Engineer: The target is a DUF995 domain-containing protein from Roseovarius azorensis, possibly just one domain of it.

Target sequence: MRADWNIFDPEEQLVQGNIHKPDFDIASGKEQGLSLKRIDAQEVARMYFGKTWRWEDGHAYFGNNGALTATAENNSVGEGKWYVTGKGELCIEARWSSANYDSVDNKRCWAHAGDNSARIWQTPTSDMRAWHVFEPGKNLINGNPYARRFTHLKRKSDG

The starting design, an 81-residue minibinder: MDETYRVLDAEIEQGDDFYTVTIFVESDDGDEFEATLLVFGVSPDGEPNTAVVREPDQPVFSAAALASLVRQAAEIAEAQR

Structure prediction before any mutation:
Amino acid sequence: MRADWNIFDPEEQLVQGNIHKPDFDIASGKEQGLSLKRIDAQEVARMYFGKTWRWEDGHAYFGNNGALTATAENNSVGEGKWYVTGKGELCIEARWSSANYDSVDNKRCWAHAGDNSARIWQTPTSDMRAWHVFEPGKNLINGNPYARRFTHLKRKSDG
Amino acid sequence: MDETYRVLDAEIEQGDDFYTVTIFVESDDGDEFEATLLVFGVSPDGEPNTAVVREPDQPVFSAAALASLVRQAAEIAEAQR
């Protein structure tokens, strides 16, 4: 059994309260009742580059050359890579560790789409029916403000 | 040692605040593939600030390889003017 830290689960932070789910055909290209259009890979990459994705118990920094550093619940740290697929899916492939647990590798990806009102929707690719509103202005902050916390926790996890 | 790559062809398109660098690349083993890099600038150390568009089964470039790829692409684009 993988150690599922649930540490890197931005969906829970981004869907607090009443989330509106679009009709279930968006991933198949058969949208029902909503005008969602997938966002180009270049625009997704631009959205995340040089930013930190922040949620309640963690954060992930999308650095240069696909470098990904993150911290999460239980003082765990993630190190790895980020990239965007040709379909505009943001992917994180990281090794997660803490002082108390062996490391575990994890891969997660999210698709992005825009609606008629210029809102951005996001869903994990593991469940293409779980679209939720994603607010880059609130959830993505410029730079890497948690770099020192990451370094501190990394030392403890290597320890 | 980092892997080395040879850029066989390149196209550079200027966007608003980045360049899209599309390259056709050959590895030391003779494998050929296409890669797309978004270049947002060059740091003071000369390292390109990039984000990578790739599929999961494509190679992951080291920082040194990315710098070499961007330089080679720029040389090809300059020579084609």
């Amino acid at each position: 059994m993988r150690a599922d830290w649930n540490i890197f689960d931005p969906e829970e932070q981004l869907v607090q309260g009443n989330i509106h789910k679009p009709d279930f055909d968006i991933a198949s290209g058969k949208e029902q009742g909503l005008s969602l259009k997938r966002i180009d890979a270049q625009e997704v990459a631009r959205m995340y580059f040089g930013k930190t994705w922040r949620w309640e118990d963690g954060h992930a920094y999308f650095g240069n050359n696909g470098a990904l550093t993150a911290t999460a619940e239980n003082n765990s740290v993630g190190e790895g890579k980020w990239y965007v697929t040709g379909k505009g899916e943001l992917c994180i492939e990281a090794r997660w560790s803490s002082a108390n647990y062996d490391s575990v590798d994890n891969k997660r990806c999210w698709a992005h789409a825009g609606d008629n009102s210029a809102r951005i929707w996001q869903t994990p690719t593991s469940d293409m029916r779980a679209w939720h509103v994603f607010e880059p202005g609130k959830n993505l902050i410029n730079g890497n403000p948690y770099a020192r916390r990451f370094t501190h926790l990394k030392r403890k996890s290597d320890g | 040692m980092d892997e080395t790559y040879r850029v066989l062809d390149a196209e550079i398109e200027q966007g608003d605040d980045f360049y899209t660098v599309t390259i056709f690349v050959e590895s030391d083993d003779g494998d050929e593939f296409e890669a797309t890099l978004l270049v947002f600038g060059v740091s003071p150390d000369g390292e390109p600030n990039t984000a990578v568009v790739r599929e999961p089964d494509q190679p992951v470039f080291s920082a040194a390889a990315l710098a070499s790829l961007v330089r080679q692409a720029a040389e090809i684009a300059e020579a084609q003017r």

Where is the site?

Analyst: It spans the target's helical residues A41, Q42, A45 and R46, strand residues N64, G66, K81 to T85, E93 and K107, and loop residues F49, N65 and G86. All structures and binding effects here are computed, not measured. Each variant is compared with the baseline, the best design so far.

Engineer: Binder A63, in the first helix, only grazes target N65. In the model, does A63L tighten or loosen the complex?

Analyst: It loosens the modelled complex, and no reliable pose emerges. Leucine may be too bulky this close to the target.

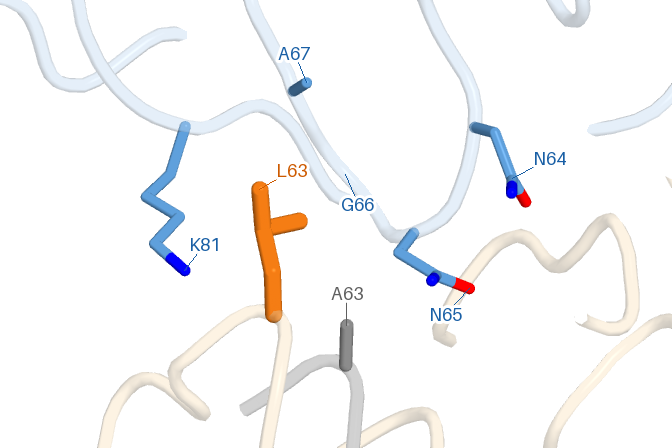
Binder A63L near target N64, N65, G66 and K81, with the old side chain gray, the new one orange and target residues blue. These views use one predicted model apiece and draw its polar contacts as dashes; only those that persist from model to model count as bonds in the text.

Engineer: Binder L66, on the same helix, rests against target N65. Comment on whether L66Q favours or disfavours binding.

Analyst: It favours predicted binding and becomes the baseline. Glutamine hydrogen-bonds to the backbone of target N65, so an amide probably suits this polar spot better than leucine. Other contacts shift too: binder F40 gains packing on target A45, while binder N49 lets go of target N64.

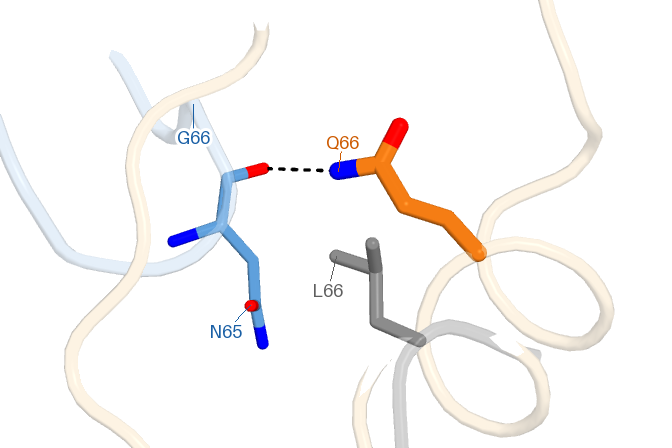
Binder L66Q beside target N65 and G66.

Engineer: Binder loop residue E55 hydrogen-bonds to the backbone of target G86. Does E55I strengthen the hold?

Analyst: No, predicted binding gets much weaker, with no dependable pose. Isoleucine's side chain cannot accept a hydrogen bond, which likely costs the loop an anchor.

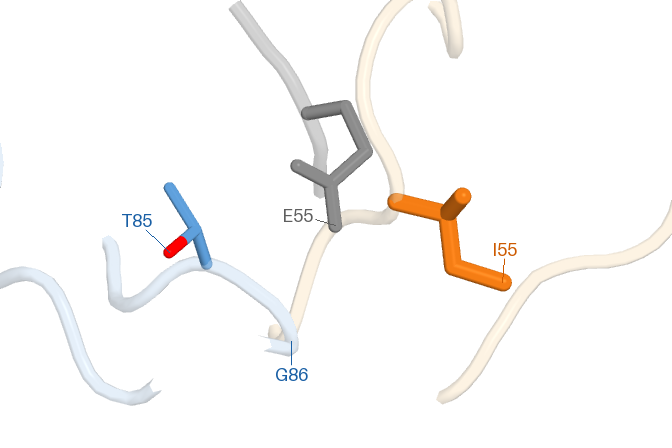
Binder E55I beside target T85 and G86.

Engineer: Binder F18, in another loop, packs against target Q42. Is the complex tighter or looser with F18Y?

Analyst: Neither; the modelled complex is about as tight, so the baseline stays. Tyrosine keeps that packing, and its hydroxyl finds no steady partner.

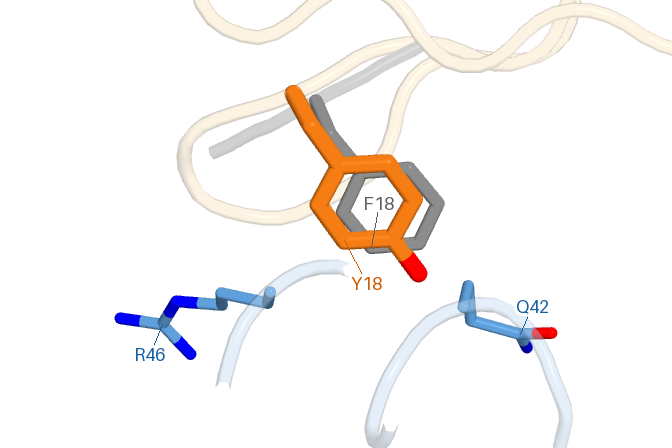
Binder F18Y near target Q42 and R46.

Engineer: Binder D28 has no steady target contact. Binder loop residue R54 packs on target Y83, pairs backbones with V84 and forms a salt bridge with E93. How does D28E+R54L affect binding?

Analyst: It strongly disfavours predicted binding, leaving the pose uncertain. Losing the charge that pairs with target E93 is a plausible cause, but this variant cannot separate the two substitutions.

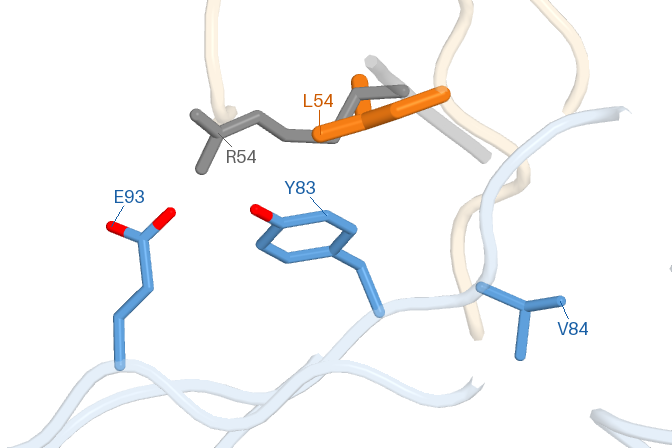
Binder R54L near target Y83, V84 and E93.

Engineer: Back to binder F18, against target Q42. Does F18L strengthen the hold?

Analyst: No, predicted binding stays roughly where it was, and the baseline stands. Leucine also packs on target Q42, suggesting that this contact needs no aromatic ring.

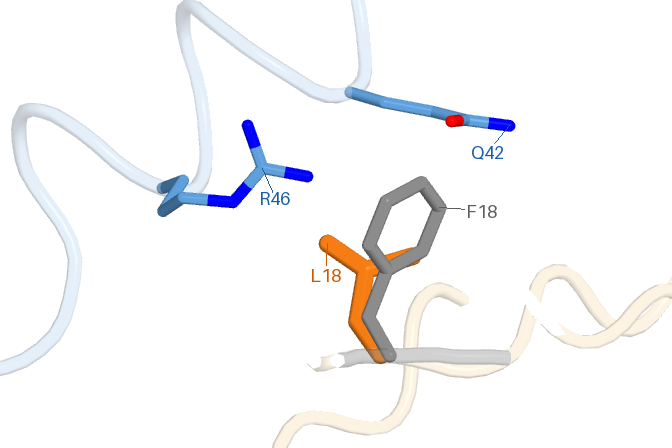
Binder F18L near target Q42 and R46.

Engineer: Binder N49, on the fourth strand, lies against target F49. Does N49D tighten or loosen the complex?

Analyst: It loosens the modelled complex, which has no trustworthy pose. Aspartate is nearly the same shape, so the likely problem is placing a charge against a nonpolar ring.

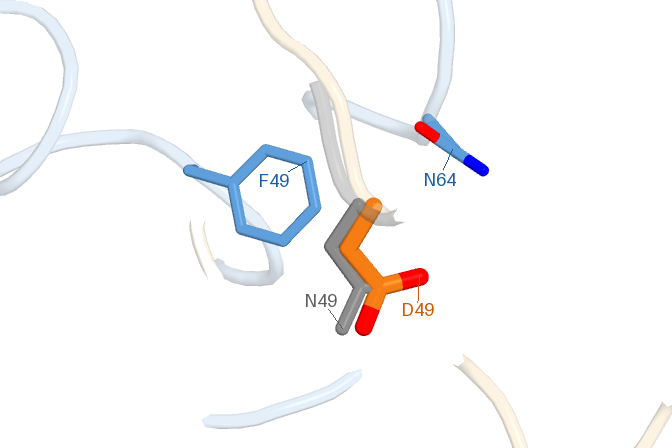
Binder N49D near target F49 and N64.

Engineer: On that strand, binder A51 packs on target W82. Comment on A51L.

Analyst: It heavily disfavours predicted binding, and the model cannot place the binder with confidence. The flanking binder residues pair with the target's backbone, so extra bulk here probably pries the chains apart.

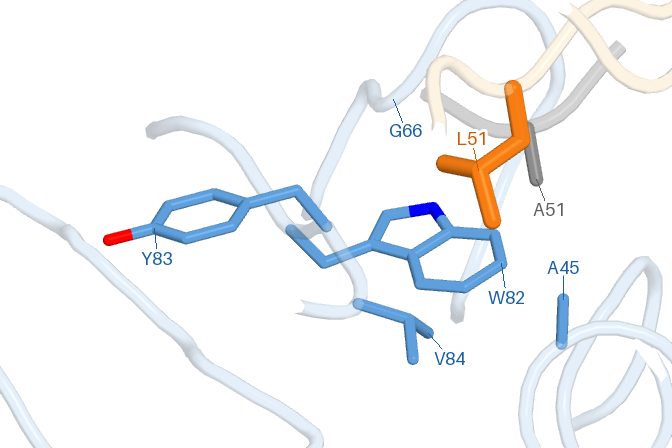
Binder A51L among target A45, G66, W82, Y83 and V84.

Engineer: Binder A67, in the first helix, makes no lasting target contact. Does A67N strengthen the hold?

Analyst: Yes, it strengthens predicted binding and joins L66Q in the baseline. Asparagine hydrogen-bonds to target N65. Amides both donate and accept hydrogen bonds, which likely makes these two good partners.

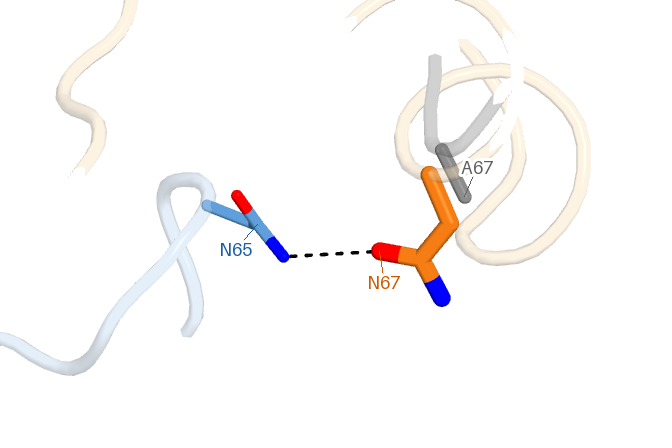
Binder A67N beside target N65.

Engineer: Binder R54 meets target Y83, V84 and E93. Does R54K tighten or loosen things?

Analyst: It loosens the modelled complex. Lysine keeps the packing and backbone pairing but loses the salt bridge to target E93, and neighbouring binder E55 loses its contacts with target T85 and G86. Charge alone seems insufficient; arginine's reach and broad tip probably matter.

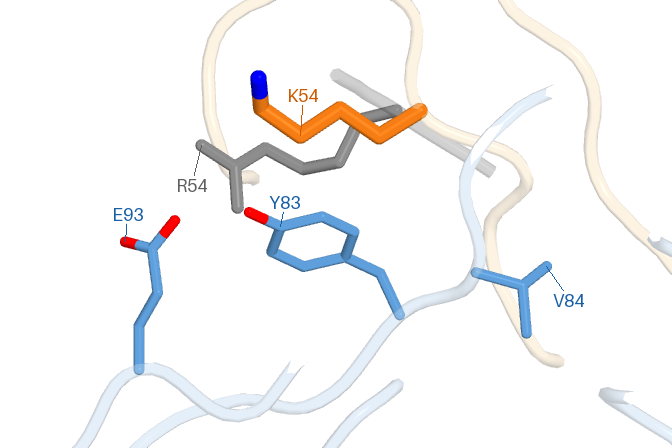
Binder R54K near target Y83, V84 and E93.

Engineer: On the binder's third strand, L38 touches target Q42, and F40 covers target A45, R46 and F49. Is L38F+F40W favourable or unfavourable?

Analyst: It disfavours predicted binding. Tryptophan keeps the same partners, and phenylalanine adds target A41 and A45, so the contacts don't explain the decline. Crowding against the target's helix is possible, though neither substitution can be singled out.

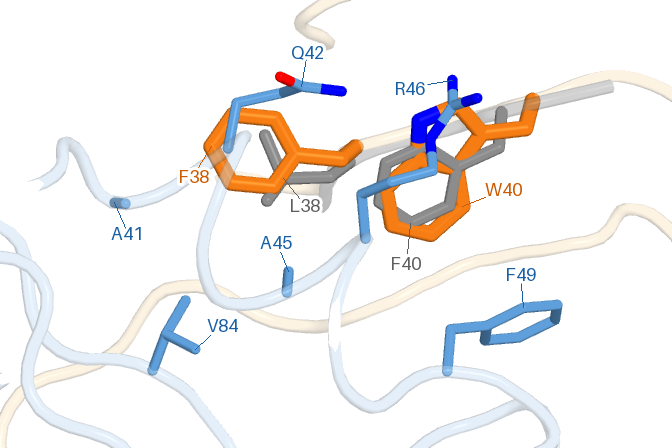
Binder L38F+F40W near target A41, Q42, A45, R46 and F49.

Engineer: Binder V70, in the first helix, just brushes target N65. Does V70S strengthen the hold?

Analyst: Yes, predicted binding improves, and V70S is carried forward. Serine still only brushes target N65, while binder D17 loses its salt bridge to target R46 and binder Q66 its bond to the target N65 backbone. A small polar residue may suit this edge, but the contacts don't account for the gain.

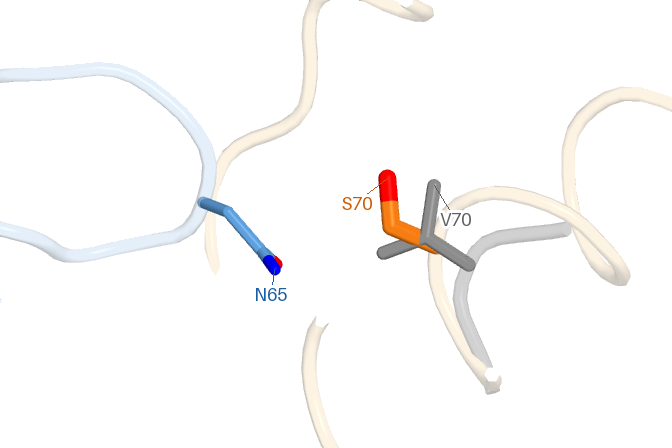
Binder V70S beside target N65.

Engineer: Binder E55 packs on target T85 and bonds to the backbone of target G86. Tighter or looser with E55H?

Analyst: The modelled complex is much looser, without a credible pose. Since both histidine and isoleucine fall short, the position appears to need glutamate's flexible reach and carboxylate rather than just polarity.

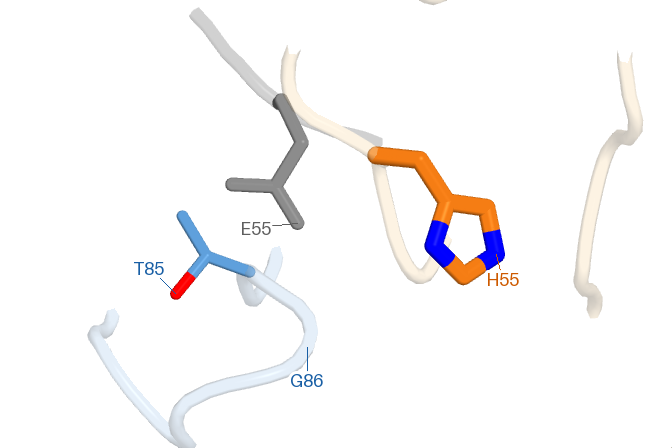
Binder E55H beside target T85 and G86.

Engineer: Binder R54 still contacts target Y83, V84 and E93. Comment on R54L alone.

Analyst: It sharply disfavours predicted binding, and the pose is unresolved. R54L therefore does harm without D28E. Lysine's milder decline suggests that a long, positive side chain retains something beside target E93 that leucine cannot.

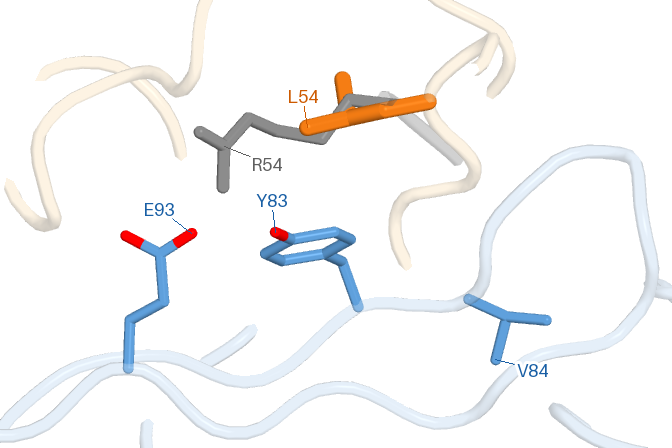
Binder R54L alone, near target Y83, V84 and E93.

Engineer: Binder V52, on the fourth strand, packs on target Y83 and pairs backbones with target V84. Does V52E strengthen the hold?

Analyst: No, predicted binding weakens. Glutamate keeps the backbone pairing and gains a salt bridge to target K81, but gives up the packing on target Y83. That nonpolar contact, perhaps with valine's preference for strands, seems worth more than the charge pair.

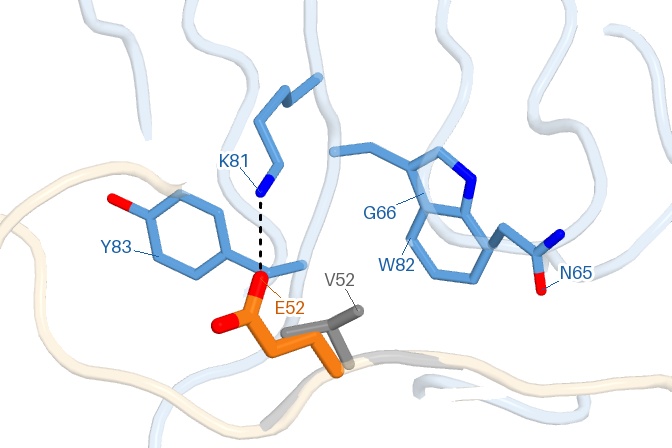
Binder V52E near target K81, W82 and Y83.

Engineer: Binder T50, on the same strand, hydrogen-bonds to target N64 and N65, partly through its backbone. Does T50N tighten or loosen the complex?

Analyst: It loosens the modelled complex greatly. Asparagine keeps those bonds and adds packing on target N65, so the contacts leave this unexplained. Threonine's branched side chain may hold the strand in shape better.

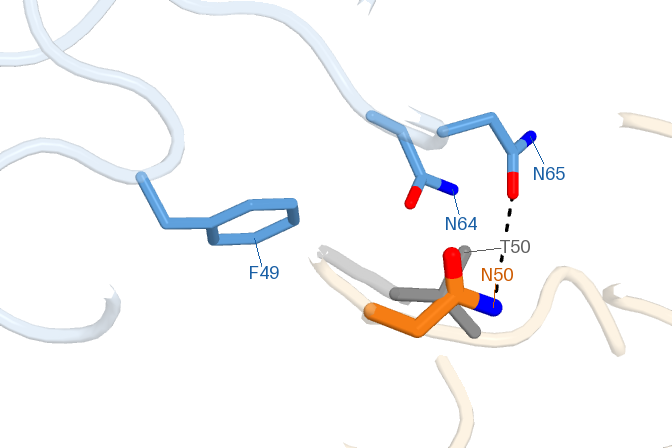
Binder T50N near target F49, N64 and N65.

Engineer: Binder N49 rests on target F49, while binder V52 meets target Y83 and V84. Does N49R+V52A favour or disfavour binding?

Analyst: It disfavours predicted binding. Arginine still touches target F49, and alanine keeps the backbone pairing but no longer reaches target Y83. That loss echoes V52E, although either substitution could be responsible.

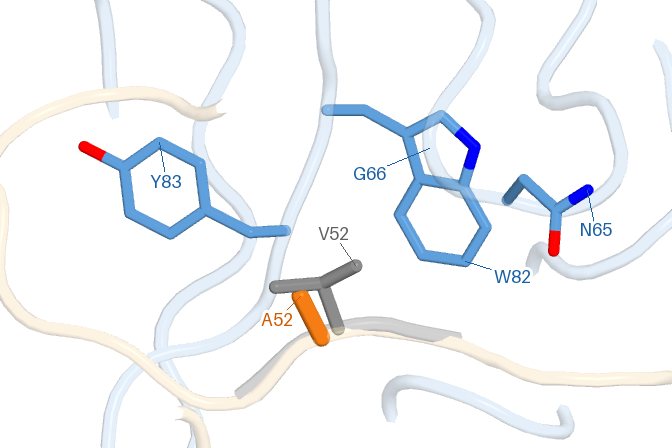
Binder V52A near target N65, G66, W82 and Y83.

Engineer: Binder F18 packs on target Q42, and binder T20, on the second strand, has no steady target contact. Does F18Y+T20A strengthen the hold?

Analyst: Yes, it strengthens predicted binding, and both substitutions enter the baseline. Tyrosine keeps the packing and alanine makes no steady contact, so the interface offers no clear reason. F18Y was neutral on an earlier baseline, but without T20A alone, the credit stays unassigned.

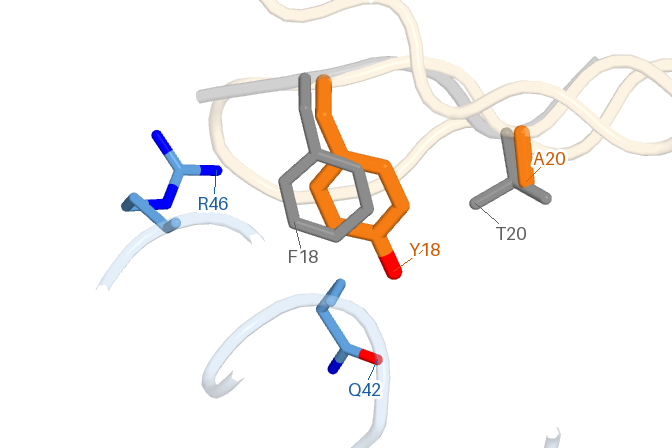
Binder F18Y+T20A with target Q42 and R46.

Engineer: Which design is best overall?

Analyst: The one carrying F18Y+T20A+L66Q+A67N+V70S. Its predicted binding is far better than the starting design's, and its interface is modelled with confidence.

Final sequence: MDETYRVLDAEIEQGDDYYAVTIFVESDDGDEFEATLLVFGVSPDGEPNTAVVREPDQPVFSAAAQNSLSRQAAEIAEAQR

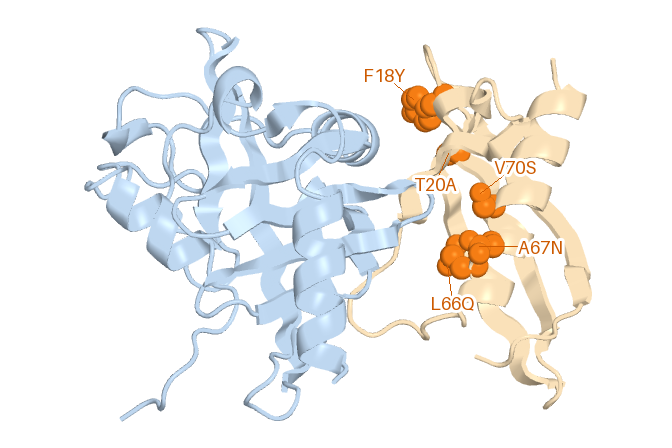
The final complex, with the target pale blue, the binder pale orange and side chains that differ from the start as orange spheres.

Engineer: What does this target want from a binder?

Analyst: The predictions favour a closely fitted strand that pairs backbones with target N65 and V84. Along it, the binder does best with neutral N49 against target F49, threonine at 50, small A51 against target W82, and branched, nonpolar V52 on target Y83. In the following loop, they favour arginine at 54 for target E93 and glutamate at 55 for the target G86 backbone.

Around target N65, they favour polar side chains on the binder's helix: amides at 66 and 67, and serine at 70. Binder L38 and F40 cover the target's helix, while position 18 tolerates phenylalanine, tyrosine or leucine against target Q42.

They argue against leucine at binder 51 or 63, enlarging 38 and 40 together, and a negative charge at 49 or 52. Even similar-looking replacements at binder 50 and 54 weaken predicted binding, and extra contacts alone are no assurance of a better design.